Changing a minibinder against a CBS domain protein, round by round

The target is a CBS domain protein from Geodermatophilaceae.

Target sequence: MADKHILASAVQTVAQLMRPPTATIEPAAHLAAAAYLIKHRHASVLVVTTDDHDPVAMISDEDVAHAVADGRDPERTRVRQVARQRPVTVDSHAAAADAARLMLAQGVQHLLVEEGERLVGIVDLNEVCQAAPDTCGCREAAPNSSRSS

Starting binder: MSRPREAWERFREYVKRALKFWSSPGRFNQKMRDLFMSLILLVIRARKGEGDYDEYLEEIEKRFKEALEEFEKENR

In silico complex, binder last:
Amino acid sequence: MADKHILASAVQTVAQLMRPPTATIEPAAHLAAAAYLIKHRHASVLVVTTDDHDPVAMISDEDVAHAVADGRDPERTRVRQVARQRPVTVDSHAAAADAARLMLAQGVQHLLVEEGERLVGIVDLNEVCQAAPDTCGCREAAPNSSRSS
Amino acid sequence: MSRPREAWERFREYVKRALKFWSSPGRFNQKMRDLFMSLILLVIRARKGEGDYDEYLEEIEKRFKEALEEFEKENR
């Protein structure tokens, strides 16, 4: 009984690494609006939500960069044209190592975190890999990452 | 002085170079991401002909180029 408490506290979970999913945008918004929100909310990713608040996609600063590099006009391109559909999700109780494996297998930099059907957070590959360095091939990863704000 | 359209094309070339490092973890990658978003917003405003953003755009472009060149030099 007591040993399970010790083991549980030693294993980092997605819930311990996740951030609140406060940066959202609608699919019909222009890419310029996504860039604005990413900059002013200090976010690396926005959750794309429908009118009924269902998360249907994610759009990252990298997605914006790719669109710009491809010659898309940020004022004439809509978020739904660029956003990654069917975002990959993970349960908040999942171990960091399992989340890392999932992200690497799917080739994604972000996961939506859910508890049941409720969106509760977002995690980044960088943070998950720092918590599970053997899974990501990181050696002696620094405990200190870039500041989030 | 550069026209906003020409500045946009030069900016796109720097974005293509930065994308090689975009997913790299670390402090430099975060700094470049933040600078890139600032530059996108300024280029959008400059293309609309708003204010004196042409001068700001050239300055921001220079800072982005310098930061990117320093990153590439340190990482070969």
């Amino acid at each position: 009984m007591a040993d399970k408490h010790i083991l549980a506290s030693a294993v980092q979970t997605v819930a311990q690494l996740m951030r609140p999913p406060t940066a959202t945008i609608e699919p019909a918004a222009h890419l310029a609006a996504a860039a604005y929100l990413i900059k002013h909310r200090h976010a690396s990713v926005l959750v794309v939500t429908t009118d009924d608040h269902d998360p249907v996609a994610m759009i990252s600063d990298e997605d914006v960069a790719h669109a710009v590099a491809d010659g898309r006009d940020p004022e004439r391109t809509r978020v739904r044209q660029v956003a990654r559909q069917r975002p990959v999700t993970v349960d908040s109780h999942a171990a960091a190592a399992d989340a890392a494996r999932l992200m690497l297998a799917q080739g994604v930099q972000h996961l939506l975190v859910e508890e049941g059907e409720r969106l509760v957070g977002i995690v980044d590959l960088n943070e998950v890999c720092q918590a599970a360095p053997d899974t990501c091939g990181c050696r002696e990863a620094a405990p200190n990452s870039s500041r989030s704000s | 002085m550069s026209r906003p359209r020409e500045a946009w094309e030069r900016f796109r070339e720097y974005v293509k170079r930065a994308l090689k490092f975009w997913s790299s973890p670390g402090r430099f990658n975060q700094k470049m991401r933040d600078l890139f978003m600032s530059l996108i917003l300024l280029v959008i405003r400059a293309r609309k002909g708003e204010g004196d953003y042409d001068e700001y755009l050239e300055e921001i472009e220079k800072r982005f180029k310098e930061a990117l060149e320093e990153f590439e030099k340190e990482n070969r």

Every structure here, and every gain, loss or tie in binding, is a computational estimate, not a measurement.

1. Predicted affinity after R12M/P25N/F36L/I44V stood below that of the starting binder, so none of the four was kept. R12, on the binder's first helix, had packed on the target's V68 and G71 and hydrogen-bonded to the backbone of V68 and A69; M12 can't make those bonds and only grazed V68 and A69. On the second helix, L36 still packed on A65, while V44 kept P74 and E75 but lost A32. N25, in the loop, touched nothing lasting. The binder's W22 also let go of D61 and A65. The loss can't be pinned on any one change.

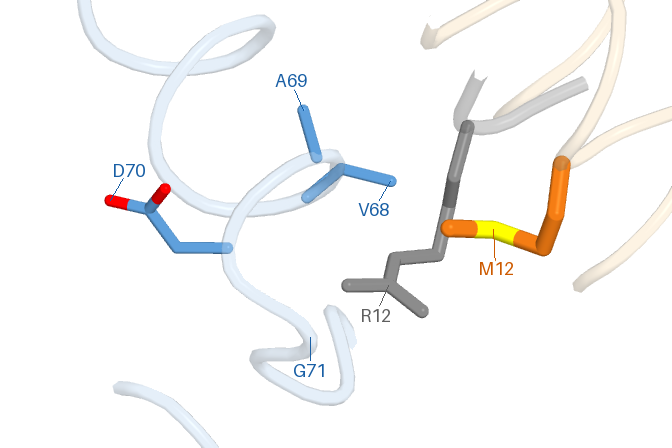
Close-up of R12M, with the old side chain in gray, the new one in orange and the target's V68, A69, D70 and G71 in blue. Only one of the repeated predictions is pictured each time, with dashes for its possible hydrogen bonds; the description keeps to bonds found in a majority of the models.

2. If the binder was given F21Y, it was predicted to bind the target about as well as before, and the lead stayed as it was. Position 21 is on the first helix, and neither the phenylalanine nor the tyrosine had a steady target contact. Nearby, W8 lost its packing on P74 and F11 its packing on V68. The contacts alone don't show why that cost nothing.

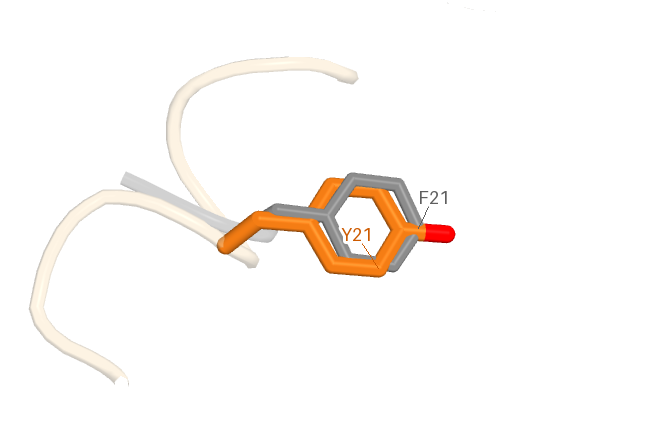
Close-up of F21Y, with no target residue close enough to be drawn.

3. The R12Q mutation was predicted to roughly spare affinity for the target; the starting binder remained the current lead. Q12 kept the hydrogen bond to the backbone of V68 and the packing on V68, but lost the bond to A69 and the contact with G71. Glutamine is uncharged yet still polar, which probably explains how it held on to part of arginine's role.

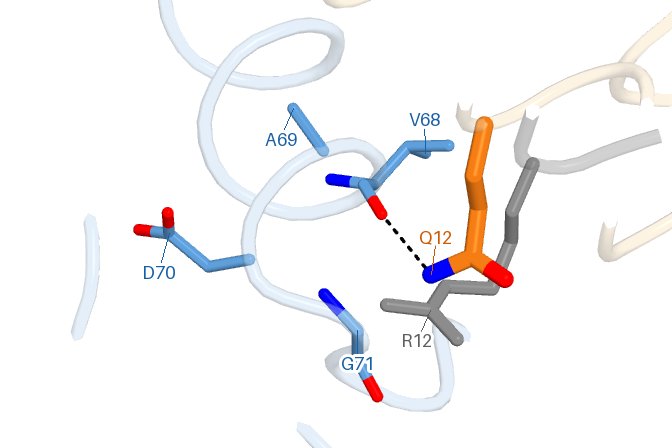
Close-up of R12Q, with the target's V68, A69, D70 and G71.

4. With P25I introduced, what the model showed was looser binding, and the change was dropped. P25 sits in the loop between the helices and had only brushed the target's N126; I25 had no steady contact at all. The bigger difference was next door: W22 lost its hydrogen bond to D61 and its packing on D61 and A65. That is the likelier source of the loss, though the contacts don't say why this change disturbed W22.

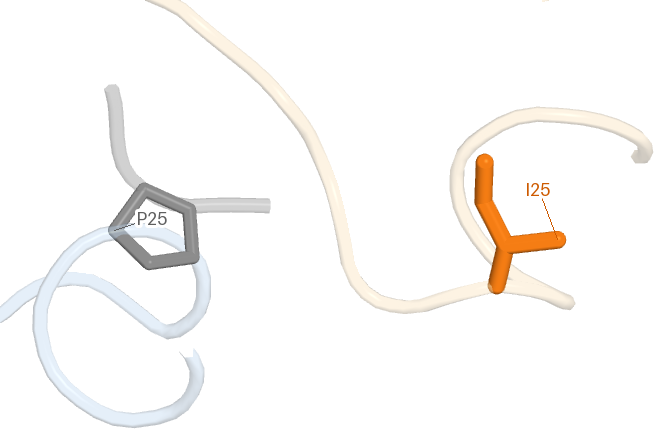
Close-up of P25I, with the old binder laid onto the new pose and no target residue close enough to be drawn.

5. When F11A/R12L/P25R/F36I was made, predicted recognition of the target continued roughly unaltered, and the lead didn't change. A11 lost F11's packing on V68, L12 kept only V68, R25 found no steady partner, and I36 merely skimmed A65. The binder also shifted on the target, and W8 and V15 lost contacts. Given so much lost contact, a tie is surprising, and the listed contacts don't explain it.

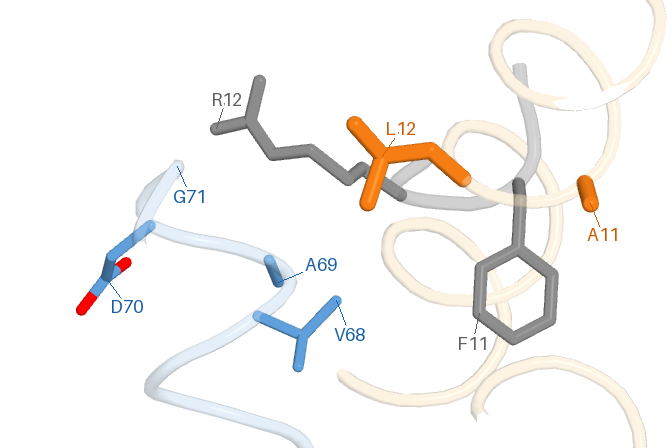
Close-up of R12L and F11A, with the target's V68, A69, D70 and G71.

6. The F36Y variant showed reduced predicted binding to the target, so F36 stayed. This residue is on the second helix, facing A65, and Y36 still packed there. What went missing was R12's hydrogen bond to the backbone of V68 and W22's to D61. Tyrosine adds a polar hydroxyl to the ring, which may suit this nonpolar spot less well.

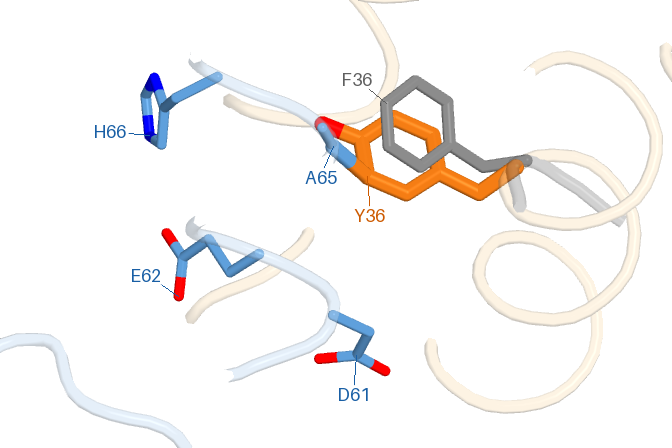
Close-up of F36Y, with the old binder laid onto the new pose and the target's D61, E62, A65 and H66.

7. Predicted affinity after F36Q stood below that of the current lead, which was still the starting binder. Q36 hardly met A65, where F36 had packed firmly, and W22 again lost its hydrogen bond to D61. Swapping a nonpolar ring for a polar chain probably gave up the hydrophobic contact with A65.

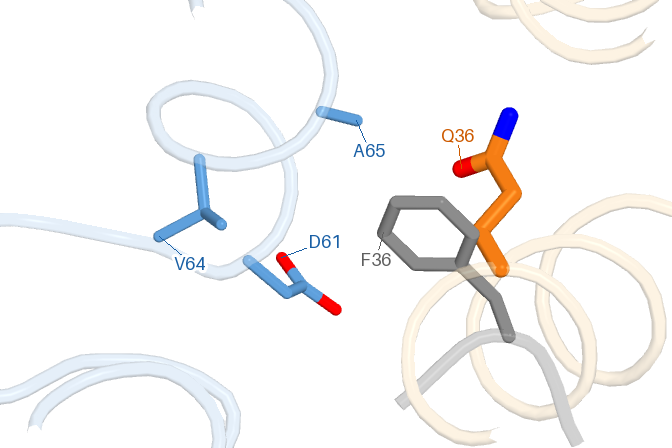
Close-up of F36Q, with the target's D61, V64 and A65.

8. Given V15T/F21Y/S23H/K48R, the binder was predicted to bind the target better, and all four changes were carried forward as the new lead. In the loop, S23 had hydrogen-bonded to E62; H23 kept that bond and also packed on E62 and Q109, perhaps because its ring is larger. On the first helix, T15 still packed on A65 and Y21 came just within reach of S146. On the second, R48 kept K48's salt bridge and packing with E75. H23 shows the clearest new contacts, but the gain belongs to the set.

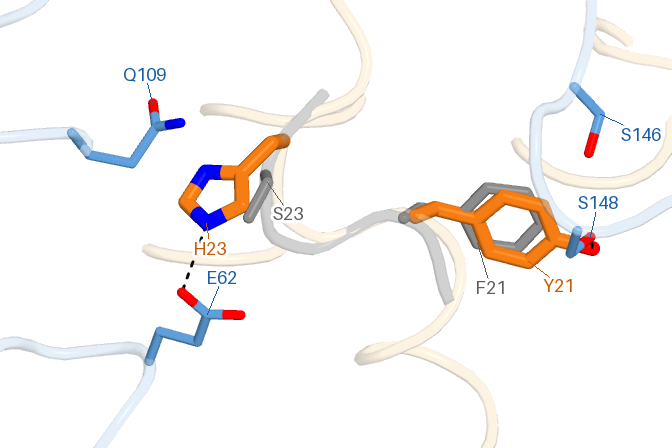
Close-up of S23H and F21Y, with the target's E62, Q109, S146 and S148.

9. The K16V/L19N/K20Y/W22N set was predicted to compromise affinity for the target severely, and the lead stayed put. All four new side chains were left without steady contacts. Gone were K16 on A69, L19 on A65 and H66, K20 on S148, and W22 on D61, E62 and A65. The binder shifted, R12 lost its hold on V68 and G71, and R33 gained packing on D61. Losing two large nonpolar side chains, L19 and W22, probably hurt, but the shares can't be separated.

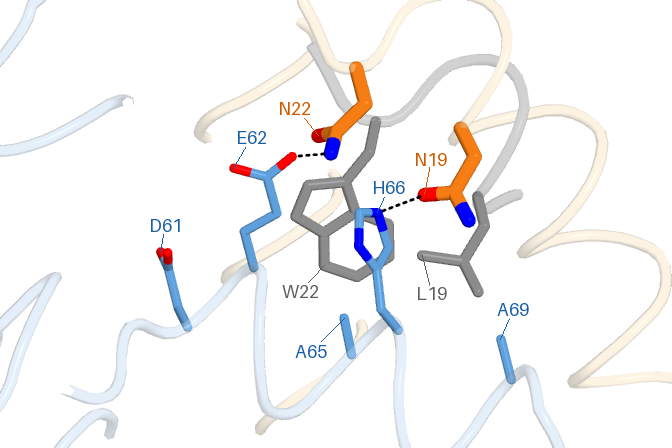
Close-up of W22N and L19N, with the target's D61, E62, A65, H66 and A69.

10. With R12E/L19T/K20R/R48L introduced, what the model showed was far looser binding, and all four were discarded. E12 reversed the charge at that position and only grazed A69. T19, smaller and more polar than leucine, just reached H66. R20 lost S148, and L48, having no charge, gave up the salt bridge with E75. T15 gained A69, while H23 stopped packing on E62. Several contacts weakened together, so no single change can be blamed.

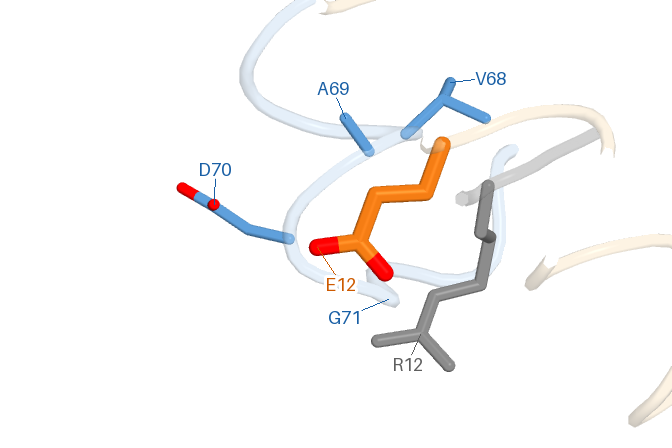
Close-up of R12E, with the target's V68, A69, D70 and G71.

11. When L19W was made, on its own, predicted recognition of the target deteriorated sharply, so L19 stayed. W19 packed on E62 and H66 but no longer on A65. The binder shifted, and R12 lost its hydrogen bonds to the backbone of V68 and A69. T15's new contact with A69 didn't make up for it. Tryptophan is much bulkier than leucine, and it was probably too large for this spot.

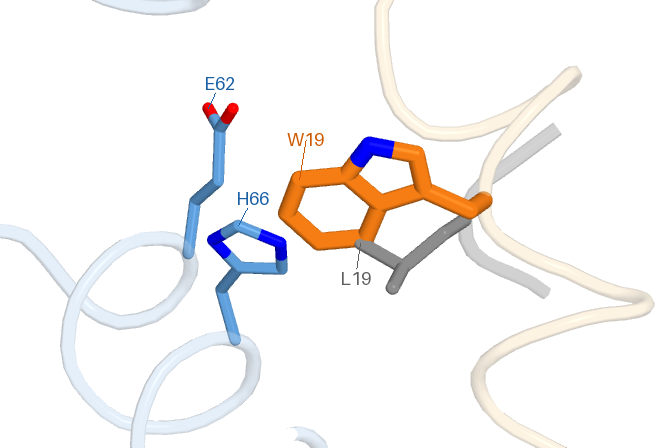
Close-up of L19W, with the old binder laid onto the new pose and the target's E62 and H66.

12. The R47Q variant showed roughly unchanged predicted binding to the target, and the lead kept its arginine. R47, near the end of the second helix, had a salt bridge with D73; uncharged Q47 can't form one and made no steady contact. The likely reading is that this bridge adds little to the predicted affinity.

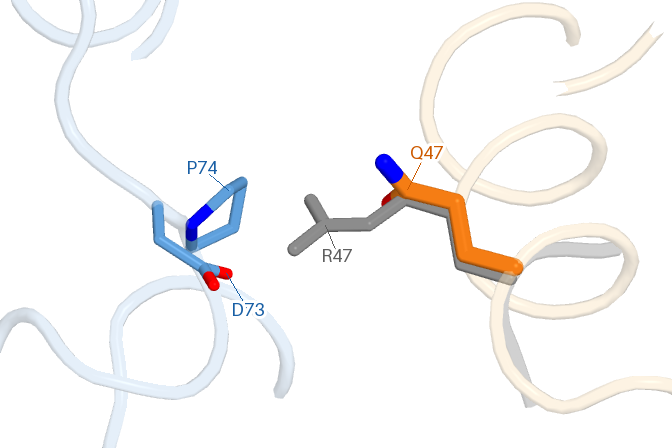
Close-up of R47Q, with the target's D73 and P74.

13. Predicted affinity after R12P/K16P/F36I/R47K stood below that of the current lead, and nothing was kept. P12 and P16 had no steady contacts, I36 barely reached A65 where F36 had packed on V64 and A65, and K47 preserved the salt bridge with D73. The binder shifted as well. Proline tends to disrupt helices, so two in the first helix are a plausible cause, though F36I came with them.

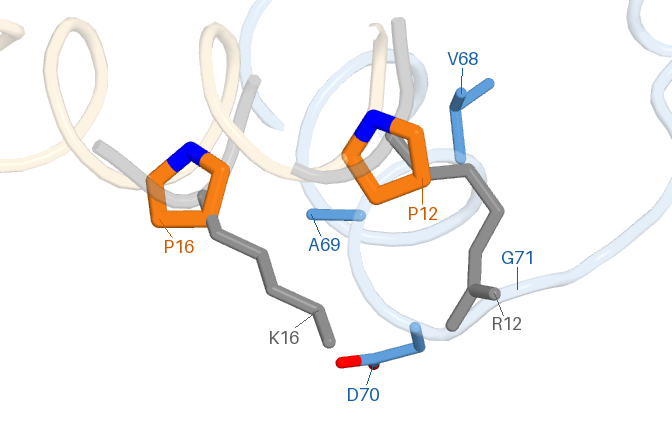
Close-up of R12P and K16P, with the target's V68, A69, D70 and G71.

14. Given K16R/S38T/L41R/I44K, the binder was predicted to bind the target worse, so the lead held. L41 had packed on A35, Y36 and K39, and R41 touched none of them steadily. K44 kept E75 but lost A32 and P74. R16 and T38 had only light contact with A69 and K39. Putting charge where two nonpolar side chains had packed probably hurt, but the four changes weren't tested apart.

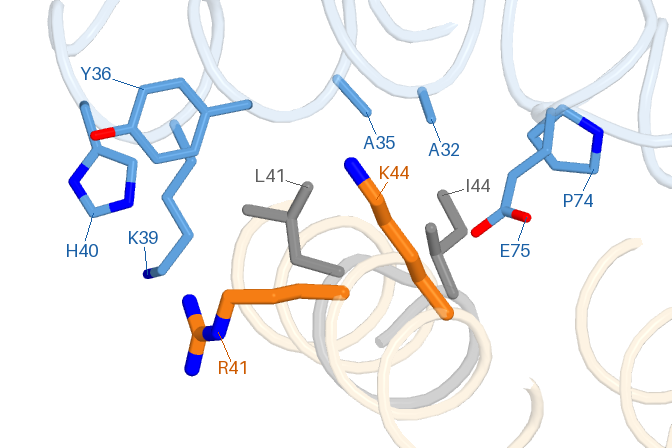
Close-up of L41R and I44K, with the target's A32, A35, Y36, K39, H40, P74 and E75.

15. The M37L mutation was predicted to boost affinity for the target, and L37 was carried forward in a new lead. On the second helix, L37 kept M37's packing on A35, I38 and K39 and dropped only D61, while T15 gained V68. Leucine is nonpolar, which suits A35 and I38, but methionine reached them too, so the contacts explain the gain only in part.

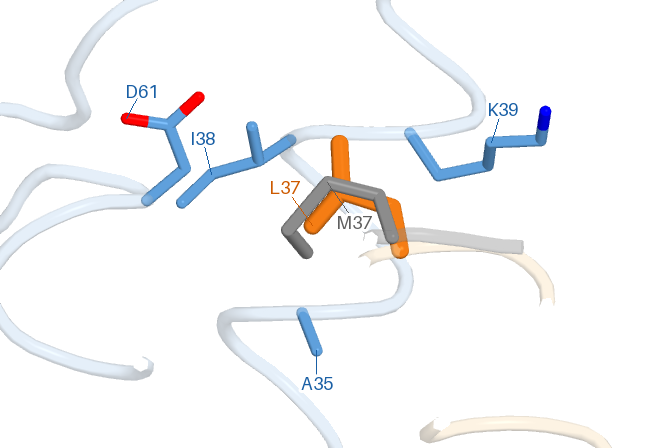
Close-up of M37L, with the target's A35, I38, K39 and D61.

16. With S24V introduced, what the model showed was roughly steady binding, and the lead kept S24. Neither side chain at this loop position had a steady target contact. H23, beside it, lost its packing on Q109, apparently without much cost.

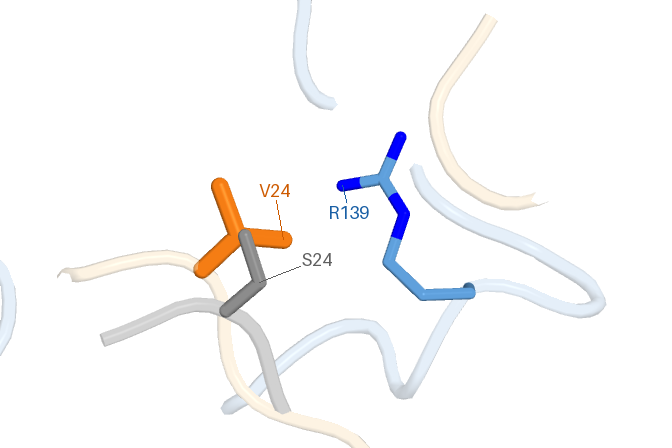
Close-up of S24V, with the old binder laid onto the new pose and the target's R139.

17. When T15L was made, predicted recognition of the target deteriorated, and T15 stayed. L15 packed on A65 and V68 as before and added A69, yet W8 and I40 both lost P74. The larger leucine may have crowded its surroundings, so more contact at one position didn't mean a better fit overall.

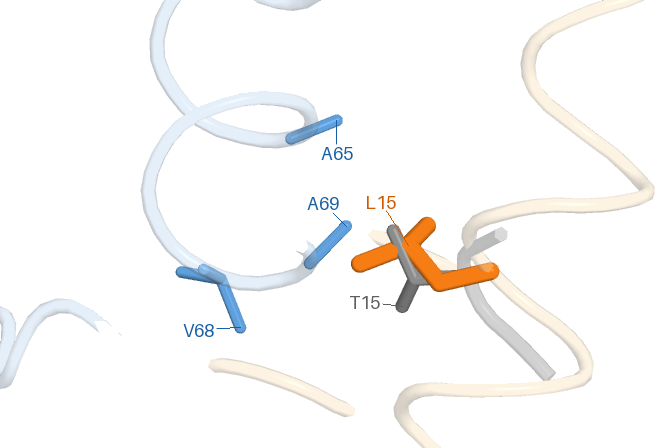
Close-up of T15L, with the target's A65, V68 and A69.

The overall best was therefore the lead from round 15, carrying V15T, F21Y, S23H, K48R and M37L. It was predicted to bind far better than the starting binder.

Final binder: MSRPREAWERFREYTKRALKYWHSPGRFNQKMRDLFLSLILLVIRARRGEGDYDEYLEEIEKRFKEALEEFEKENR

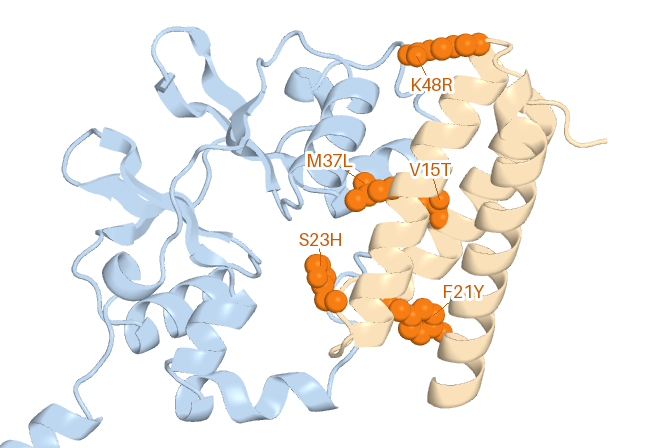
The whole final complex, with the target in pale blue, the binder in pale orange and the side chains that differ from the start as orange spheres.

What does this target want from a binder? The predictions favor nonpolar side chains against its helices: L19 on A65 and H66, F36 on V64 and A65, L37 on A35 and I38, and L41 and I44 alongside. Keep leucine at 19, since tryptophan alone was much worse, and phenylalanine at 36, since tyrosine and glutamine each did worse alone. At 15, threonine is favored over leucine. Around the edge, polar or charged partners fit: W22 and R33 to D61, H23 to E62, R48 to E75. Keep W22's grip on D61, because several weaker variants lost it. Position 12 is more forgiving, as glutamine roughly tied, and the salt bridge from 47 looks dispensable. Avoid charge at 41 and 44, and proline in the first helix, though those warnings come from combined changes.